Target, a glyoxalase family protein from Actinomycetota (possibly one domain of it): MNDSGSSRSTVQGPPEDGLDINIDTDTAVALPPAPASGVGCRFPGRSAPGGATATLASMVFLQLTTIIVDDYDEAIHFFTHALGFELVEDSPAQSNDGRPKRWVVVRPPDAETGILLARADGDRQVSAIGDQHAGRVGFFLQVEDFESRYAHMRDAGVEFLTDPRTETYGRFVVFRDIAGNRWDLIEPVSPA

Starting binder, a nanobody of 117 residues: EVQLVESGGGLVQPGGSLRLSCVGSGRTSSIYYTGWYRQAPGQEPEFLARIRSGGRTIYADSVKGRFTISRDLAKSTVYLQMDYLKPEDTAVYYCNARDDESGEQAWGQGTQVTVSS

Predicted complex (target, then binder):
């Protein structure tokens, strides 16, 4: 129902938060650095055929996704200490109109894809903090040791929205990040 | 589901104060956040403030320092204290809430605030 991009609910006067204005002006324009290794891309679960041939694979991948936050340093602390991500970039930047910002990237160890932590700029982006996916789970974090990771995240004060559950295909729990977005923590069943 | 009722609007002189109330009823235990918006005639709706279930607050820059959102969990009520009101604050004020279980938003019917010189 609400998934069709229709109006904001049954109340006739609700504002349309999705309209707007300056979202493009807050994207940093600096090119991301090349992958640190200089050797080909590494994707989880992907290996070169035969292992002996490092064939040229396509370098097309999702380099960054953005999380809108209200404070850079609180967000950095959450991702590095509660989730175990690495801080891979924190450098000065500017908005399109010259106001100071930071280019902040966190990334799981050994991952190719990172998260750009972008401080909200303007009321439209402020209203999106913790609500980027309209109440859906927007991120899925795969881990190797669910019980150990879950215990650490609880000790770090992470808000969990469900109890952990076990299915035939893995172990799962829903949590919120520092901004309030929903995540799945996932340990899939080992293949073999 | 969740129903929201605003109250506390009215006519106030410039420089005055008002406190708006948003009383929730129904399944309020699953509300993730409650917030306030306003809309003046001929203008786009404007986000003002939001309070999340853990108590963290967020304010639009346009009202920071003048407006304060707070809550009373026992009464299922969220307040918007508006100080130093200006004629530009004249609008219909709406509260809204996001329900964690359904993912849907609930909206009140609105309360009129008029700041007349």
């Amino acid at each position: 129902m609400n998934d069709s991009g229709s109006s904001r609910s049954t109340v006739q006067g609700p504002p349309e938060d999705g309209l707007d204005i300056n979202i493009d002006t807050d994207t940093a324009v600096a090119l991301p650095p090349a992958p640190a290794s200089g050797v080909g891309c590494r994707f989880p679960g992907r290996s070169a055929p035969g292992g002996a041939t490092a064939t040229l694979a396509s370098m097309v991948f999702l380099q960054l996704t953005t999380i809108i936050v209200d404070d850079y340093d609180e967000a950095i602390h959450f991702f590095t200490h509660a989730l175990g991500f690495e801080l891979v970039e924190d450098s000065p930047a500017q908005s399109n109109d010259g106001r100071p910002k930071r280019w902040v990237v966190v990334r799981p160890p050994d991952a190719e894809t990172g998260i750009l932590l972008a401080r909200a700029d303007g009321d439209r982006q402020v209203s999106a903090i913790g609500d980027q996916h309209a109440g859906r789970v927007g991120f899925f974090l795969q881990v190797e040791d669910f019980e150990s990771r879950y215990a650490h995240m609880r000790d770090a004060g992470v808000e969990f929205l469900t109890d952990p559950r076990t299915e035939t295909y893995g172990r799962f729990v829903v949590f919120r990040d520092i901004a309030g977005n929903r995540w799945d923590l996932i340990e899939p069943v080992s293949p073999a | 589901e969740v129903q929201l009722v605003e109250s506390g609007g009215g006519l106030v002189q410039p420089g005055g104060s008002l406190r708006l109330s948003c009383v929730g009823s129904g399944r309020t235990s699953s509300i993730y956040y409650t917030g306030w918006y306003r809309q003046a005639p001929g203008q786009e709706p404007e986000f003002l403030a939001r309070i999340r279930s853990g108590g963290r607050t967020i304010y639009a820059d346009s009202v920071k320092g003048r407006f304060t959102i707070s809550r009373d969990l026992a009464k299922s009520t969220v307040y918007l204290q508006m100080d130093y009101l200006k004629p530009e604050d004249t609008a219909v004020y709406y509260c809204n809430a996001r329900d964690d279980e359904s993912g849907e938003q609930a909206w009140g019917q609105g309360t009129q605030v008029t700041v007349s010189s």

The site on the target combined helical residues (E74, D123, V126 to A128), strand residues (R176, G180, R182) and several loops, including G13 to P15, D70, I129 to D131 and E159. It offered acidic, basic and nonpolar side chains. Numbering ran sequentially along each chain, without an antibody scheme.

Every structure and every verdict on binding was computed, and none was measured. Each candidate was compared with the parent sequence, the best design up to that point. The first parent, the starting nanobody, could not be placed on the target with confidence.

The first candidate was Y33R+D100Q, which put a positive charge in CDR1 and removed a negative one from CDR3. Neither original residue had a known partner. It ranked worse in the prediction and was dropped. Its placement was also uncertain, so contacts could not explain the loss.

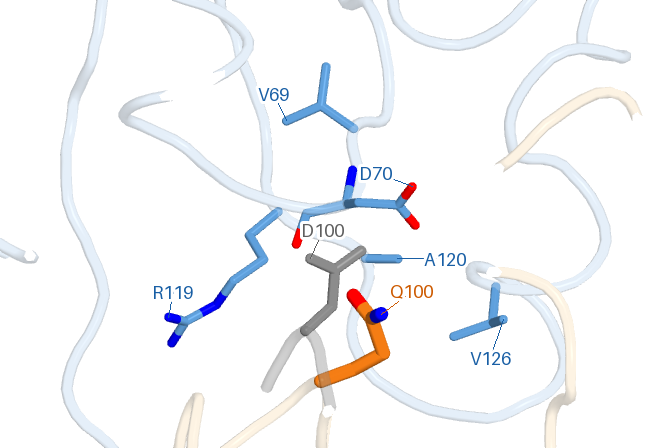
Binder D100Q near target D70, R119 and V126, with the old binder laid onto the new pose (old side chain gray, new orange, target residues blue). Only one of the repeated predictions is pictured each time, with dashes for its possible hydrogen bonds; the description keeps to bonds found in a majority of the models.

R50D+Y59L+D100E reversed a charge and removed an aromatic ring in CDR2, and lengthened an acid in CDR3, again at positions with no assignable contacts. The result was a predicted loss. No reliable pose emerged to suggest a cause, and the starting sequence remained the parent.

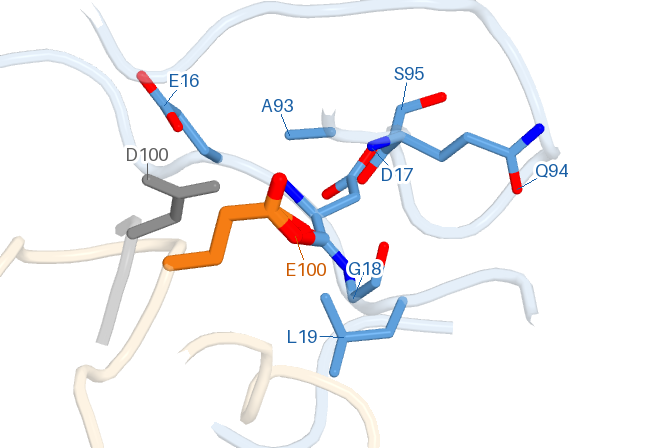
Binder D100E near target E16, D17 and Q94, with the old binder laid onto the new pose.

Y32A+Y33F+Q105L trimmed one CDR1 tyrosine to alanine, took the hydroxyl off its neighbor and made a CDR3 position nonpolar. The old residues had no established contacts. This candidate came out ahead in the prediction and became the parent sequence. A defined pose now appeared, in which binder F33 lay against target D131, A32 grazed target R176, and L105 had no consistent partner. Less bulk in CDR1 may have let the nanobody settle closer, although no single substitution could be credited.

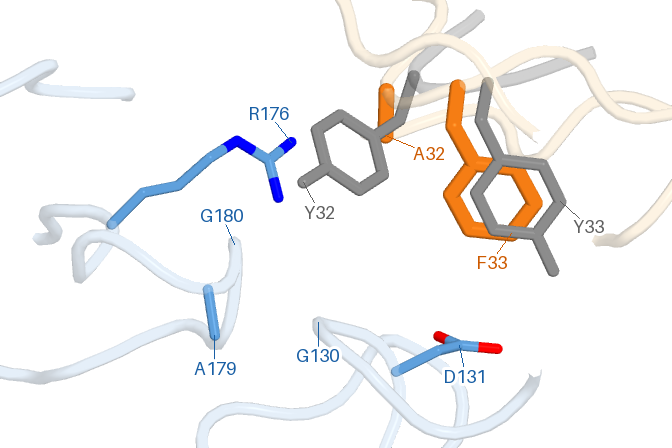
Binder Y32A+Y33F beside target D131, R176 and A179.

In the new parent, binder S53 in CDR2 hydrogen-bonded to target E159. In CDR3, D100 formed salt bridges with target R176 and R182, while G103 brushed target A134. S53T+D100E+G103H enlarged all three. The candidate was expected to be a much weaker binder, and it could no longer be placed reliably. Threonine kept the hydroxyl and glutamate kept the charge, so the trouble may have been fit: a new branch, a longer reach, or a ring where glycine had allowed flexibility.

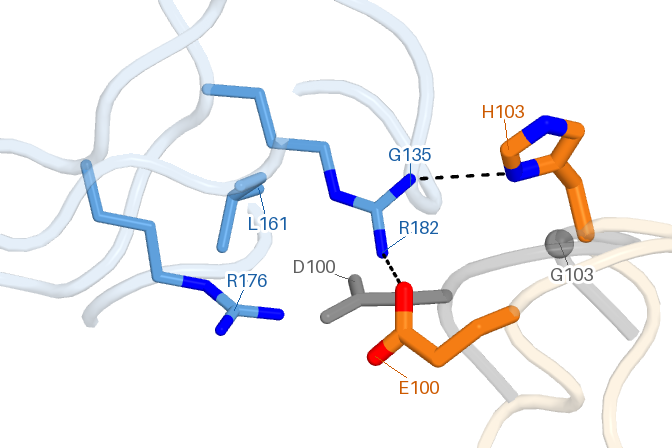
Binder D100E+G103H near target G135, L161, R176 and R182.

R52Y+R56F exchanged two CDR2 arginines for aromatics. Binder R52 had hydrogen-bonded to the backbone of target I178 and A179 and rested on A179 and G180. R56 had paired with target D70 and E74 and leaned on I178. The prediction ranked this candidate far worse, with no dependable pose. Phenylalanine could offer nonpolar surface but no charge for the two acids, and a rigid tyrosine was probably ill suited to reaching the same backbone groups.

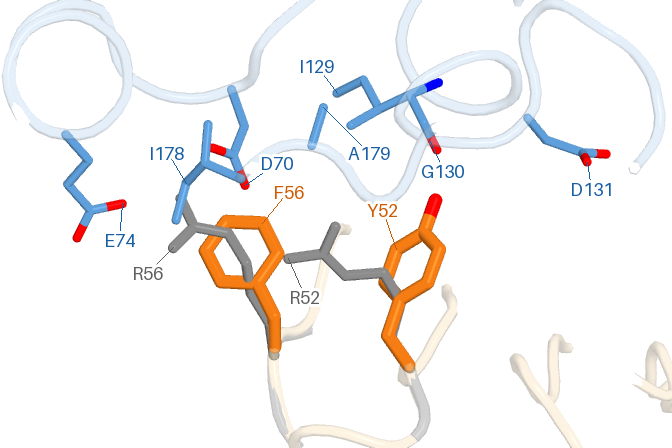
Binder R52Y+R56F, overlaid on the parent pose, near target D70, E74, I178 and A179.

Next came I58A+D100S+G103N. Binder I58 in CDR2 had packed against target I129, D100 had engaged target R176 and R182, and G103 had lightly met A134. A large predicted loss followed, and the pose became uncertain. Alanine offered less surface to the target isoleucine, and serine could not balance the arginines' charge. Either could have explained the loss, as could giving up the glycine.

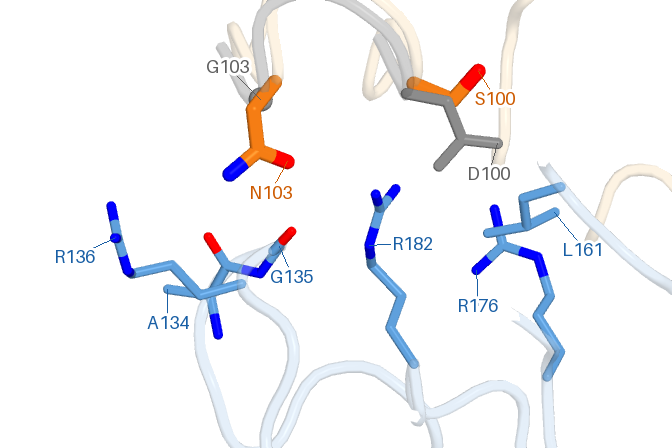
Binder D100S+G103N, overlaid on the parent pose, near target A134, R176 and R182.

F33L+R52T+R56S shrank the ring that lay on target D131, the arginine that bound the backbone at I178 and A179, and the arginine that paired with D70 and E74. It came out far behind in the prediction and had no trustworthy placement. Threonine and serine could still donate hydrogen bonds, but were probably too short to span these gaps. The positive charge facing the target acids was also gone.

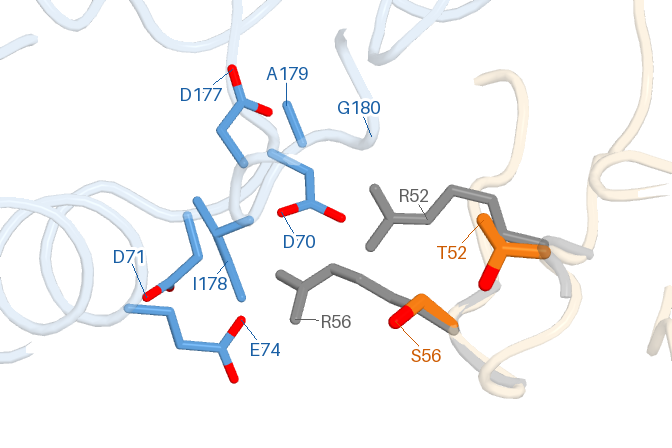
Binder R52T+R56S, overlaid on the parent pose, near target D70, E74, I178 and A179.

F33E+R50S+R52E changed the same ring and two backbone-binding arginines. Binder R50 had hydrogen-bonded to the backbone of target S127 and I129, much as R52 had at I178 and A179. Predicted binding was much weaker, and the model found no clear pose. In the parent arrangement, E33 would have faced the like charge of target D131. A charged glutamate at 52 also had no hydrogen to donate to backbone carbonyls, the likely partners of the arginine.

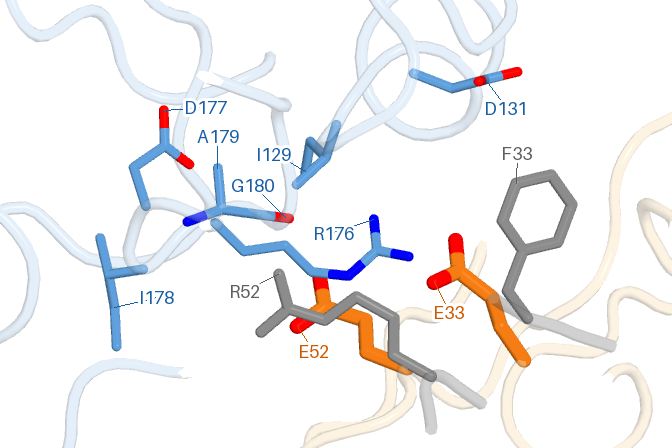
Binder R52E+F33E, overlaid on the parent pose, near target D131, I178 and A179.

R50K+T57N made two conservative changes in CDR2, one at the arginine holding the backbone of target S127 and I129, the other at a threonine with only a glancing contact to target D70. The candidate ranked worse in the prediction and lacked a secure pose. Lysine kept both the charge and the ability to donate hydrogen bonds, so the contacts gave no clear explanation, and the loss could not be assigned to either substitution.

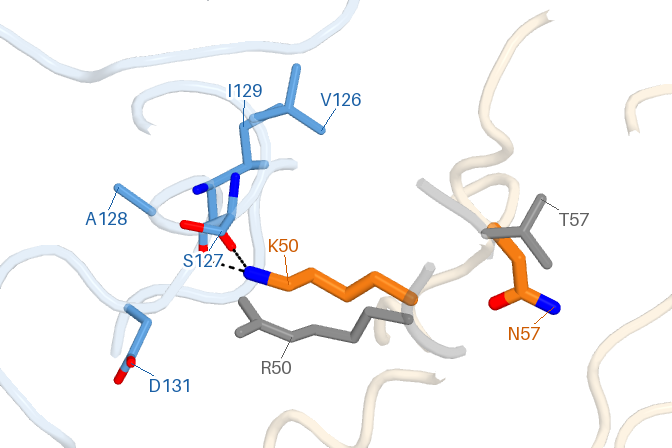
Binder R50K+T57N near target V126, S127 and I129.

A32W+R52E placed the largest side chain where binder A32 had just reached target R176, and an acid where R52 had bound the backbone at target I178 and A179. This was expected to be a far weaker binder, and its position on the target was unresolved. Tryptophan may have crowded the approach to R176, while glutamate again removed a hydrogen-bond donor.

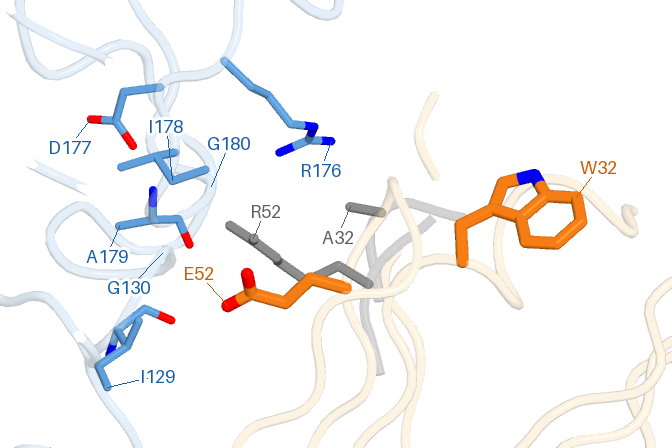
Binder R52E+A32W, overlaid on the parent pose, near target R176, I178 and A179.

With R50D+S53N, the arginine bound to the backbone of target S127 and I129 became a short acid, and the serine bonded to target E159 became an amide. The predicted loss was large, with no firm pose remaining. Aspartate lacked both the reach and the donor groups of arginine, which made it a plausible cause, though asparagine may also have fitted poorly beside E159.

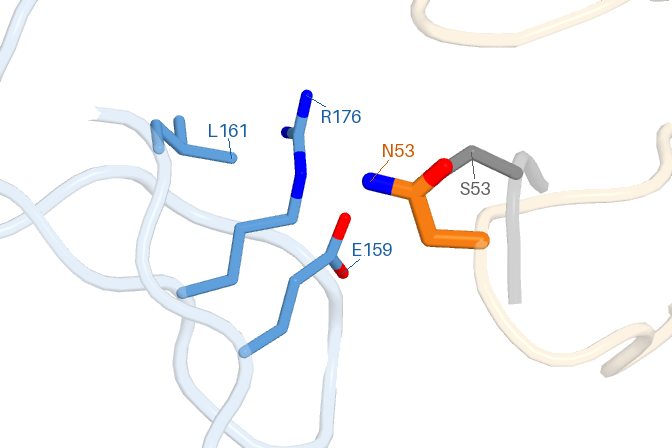
Binder S53N, overlaid on the parent pose, near target E159, L161 and R176.

R52Y+R56F+I58A revisited the aromatic pair, replacing the arginines at the target's I178 and A179 backbone and at D70 and E74, and also cut back the isoleucine on target I129. Like the pair alone, it ranked far worse in the prediction and could not be placed with confidence. Making room at 58 did not rescue the rings, which suggested that crowding by I58 had not been their main problem.

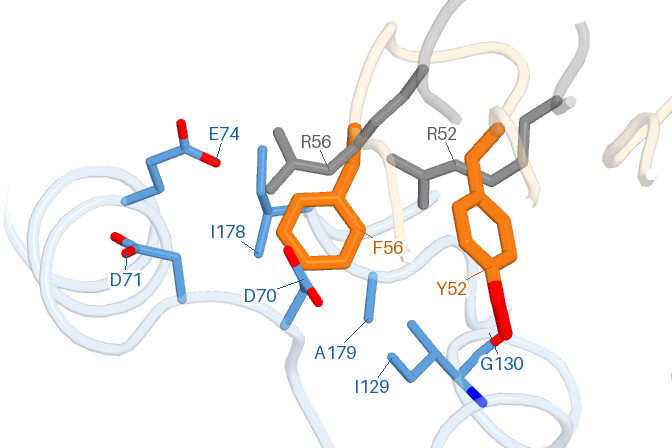
Binder R52Y+R56F near target D70, E74, I129 and I178.

R52Y+S53T altered the backbone contact at target I178 and A179 and the hydrogen bond to target E159, leaving binder R56 in place. It came out behind in the prediction, again without a reliable pose. The drop was smaller than when R52Y had been paired with R56F. That was consistent with a useful charge at 56, although the differing partner substitutions prevented a clean comparison.

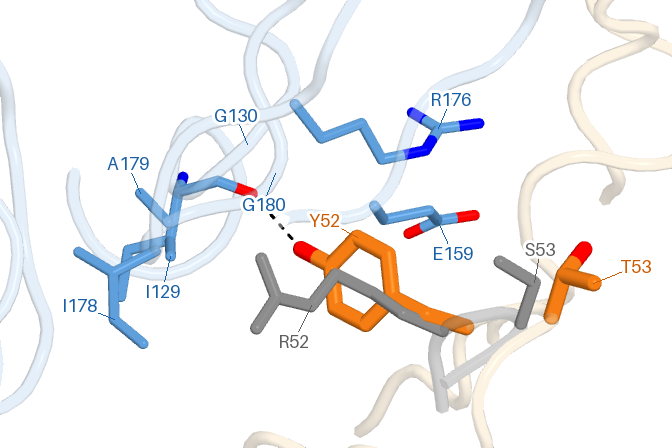
Binder R52Y+S53T near target E159, R176, I178 and A179.

R52Q+I58F+D99L put a neutral amide in place of the arginine on target I178 to G180, and a ring in place of the isoleucine on target I129. It also replaced a CDR3 aspartate that had no steady partner. The candidate was expected to be a stronger binder and took over as the parent sequence.

The pose shifted. Binder Q52 kept a hydrogen bond to the backbone of target A179, F58 spread across target D70, V126 and I129, and framework Y94 gained packing on target P14. L99 made no lasting contact. Position 52 therefore did not require a positive charge in this setting. A flexible donor there, together with broader packing at 58, may have allowed a better seating, but the substitutions were not tested separately.

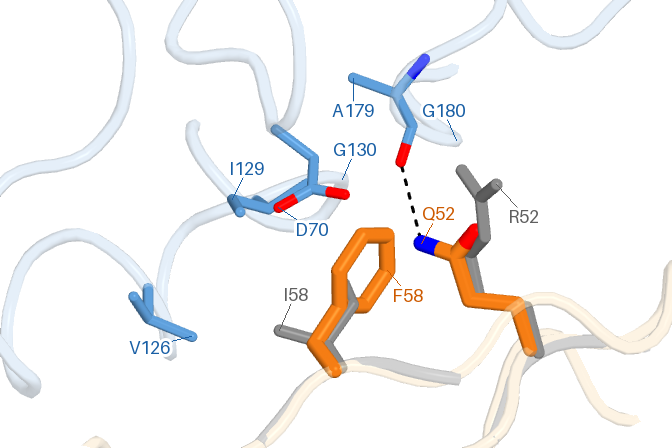
Binder R52Q+I58F near target D70, V126, I129 and A179, with the old binder laid onto the new pose.

R50K+R56K replaced two arginines with lysines. In this parent, binder R50 hydrogen-bonded to the backbone of target S127 and I129 and packed on S127, while R56 formed a salt bridge with target E74 alone. The predicted gain was large, and both substitutions were carried forward.

K50 preserved the arginine's contacts, and K56 paired with D70 as well as E74. Lysine's compact charged tip may have fitted between the two acids more easily than arginine's broad, flat one did in the shifted pose. R50K had earlier been part of a loss, alongside T57N and in a different parent, so its effect may have depended on its neighbors, or K56 may have supplied the gain.

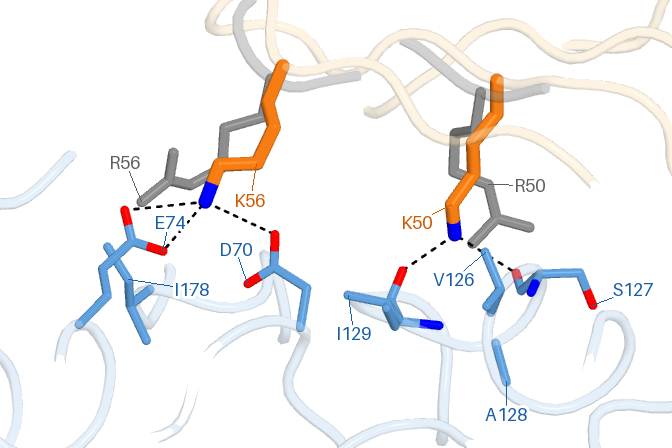
Binder R50K+R56K beside target D70, E74, S127 and I129.

K50R+Q52R+S102T restored arginine where binder K50 held the backbone of target S127 and I129 and where Q52 held that of A179. It also changed a CDR3 serine with no regular contact. The prediction put it far behind, and the parent was kept.

Locally, little looked amiss: R50 made the same contacts as lysine, and R52 regained its hold on target I178 to G180. T102 had no steady partner. However, the pose moved, binder F58 left target V126, and both Y94 and W107 lost target P14. The bulkier arginines may have secured their own contacts at the expense of packing elsewhere.

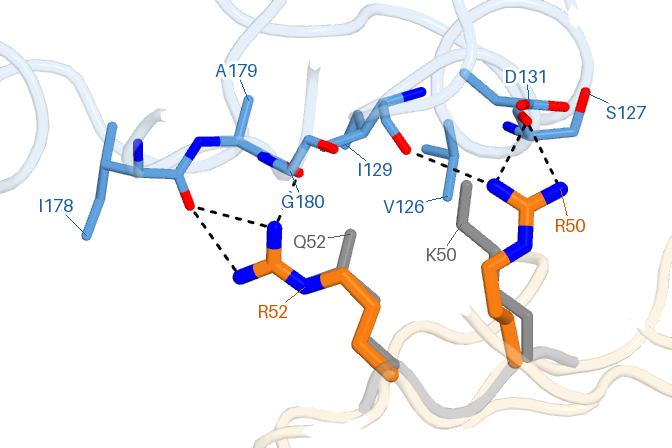
Binder K50R+Q52R near target S127, I129, I178 and A179.

K50R+F58A+L105R changed the lysine on the backbone of target S127 and I129, the ring covering target D70, V126 and I129, and a CDR3 leucine without a consistent contact. This candidate was expected to bind much more weakly, and no well-defined pose survived. Removing the ring was a likely contributor, since every candidate with alanine at 58 had fared badly, though always alongside other substitutions.

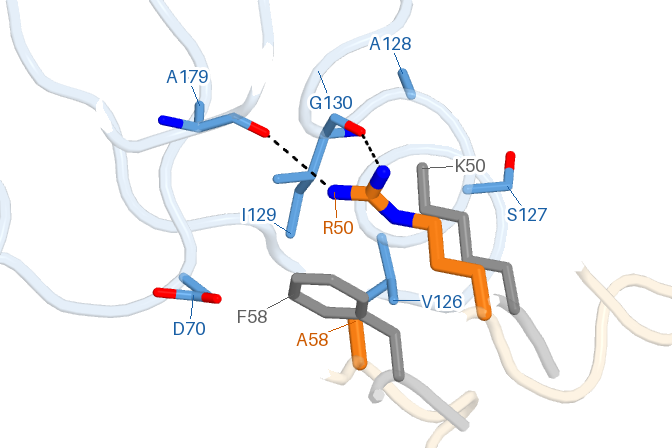
Binder K50R+F58A near target D70, V126, S127 and I129.

F33R+E104I offered a positive charge to target D131, where phenylalanine had packed, and replaced a CDR3 glutamate that skimmed target R8. It was a large predicted loss and was not kept.

Binder R33 did form a salt bridge with D131, while I104 had no stable contact. The pose shifted, giving K50 a hydrogen bond to the backbone of target V126 and Q52 one to that of I129, but taking Y94 and W107 off target P14. Once more, added polar contacts coincided with lost framework packing and apparently did not make up for it. Binder R98 already paired with D131 in the parent, so another cation may have had little to add.

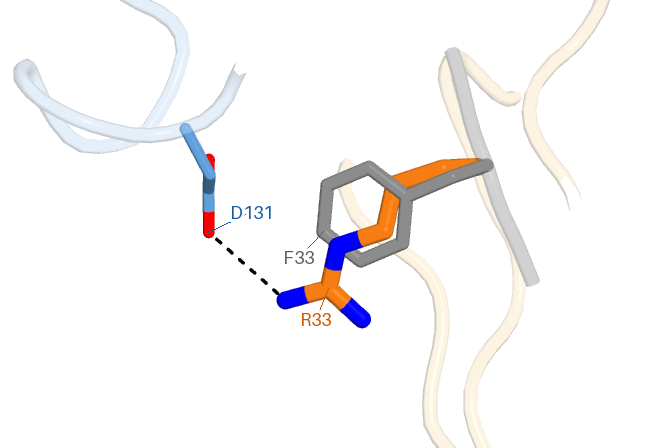
Binder F33R beside target D131.

The best design overall was the R50K+R56K candidate, which ranked far better than the start and had a confidently predicted interface. In full it carried Y32A+Y33F+R50K+R52Q+R56K+I58F+D99L+Q105L.

Final sequence: EVQLVESGGGLVQPGGSLRLSCVGSGRTSSIAFTGWYRQAPGQEPEFLAKIQSGGKTFYADSVKGRFTISRDLAKSTVYLQMDYLKPEDTAVYYCNARLDESGELAWGQGTQVTVSS

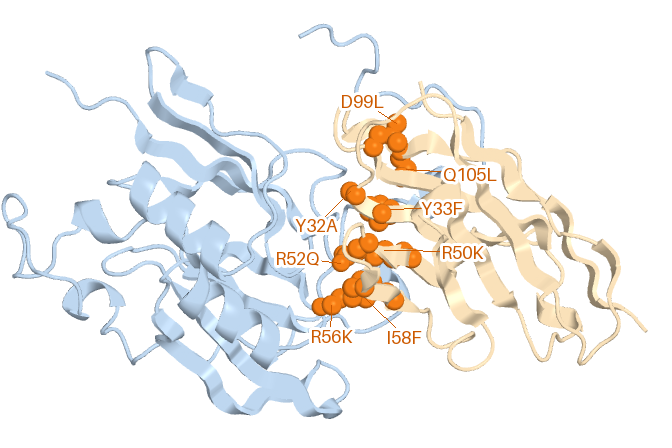
The whole final complex, with the target pale blue, the binder pale orange and the side chains that differ from the start as orange spheres.

The predictions favored a binder whose CDR2 matched several kinds of target surface. Lysine at 56 served the acids D70 and E74, lysine at 50 bound the backbone of S127 and I129, and glutamine at 52 reached the backbone of A179. A small serine at 53 hydrogen-bonded to E159 and R176, and phenylalanine at 58 covered V126 and I129. Outside CDR2, the favored design had phenylalanine at 33 against target D131, arginine at 98 pairing with that acid, and aspartate at 100 facing target R176 and R182.

The framework also carried part of the modelled interface. Binder Y94 and W107 packed on target P14, Q39 and P45 on P15, F47 on V126 and S127, and A60 on D123. Binder D61 made a backbone hydrogen bond to D123 but also brought a like charge close to it, and was never varied.

The predictions disfavored candidates with acids at 50 or 52, tyrosine at 52, no positive charge at 56, alanine at 58, or any tested replacement of S53 or D100. All of these came with other substitutions, so they remained patterns and not isolated effects. They also disfavored extra salt bridges or hydrogen bonds that came with a shift of the framework away from target P14.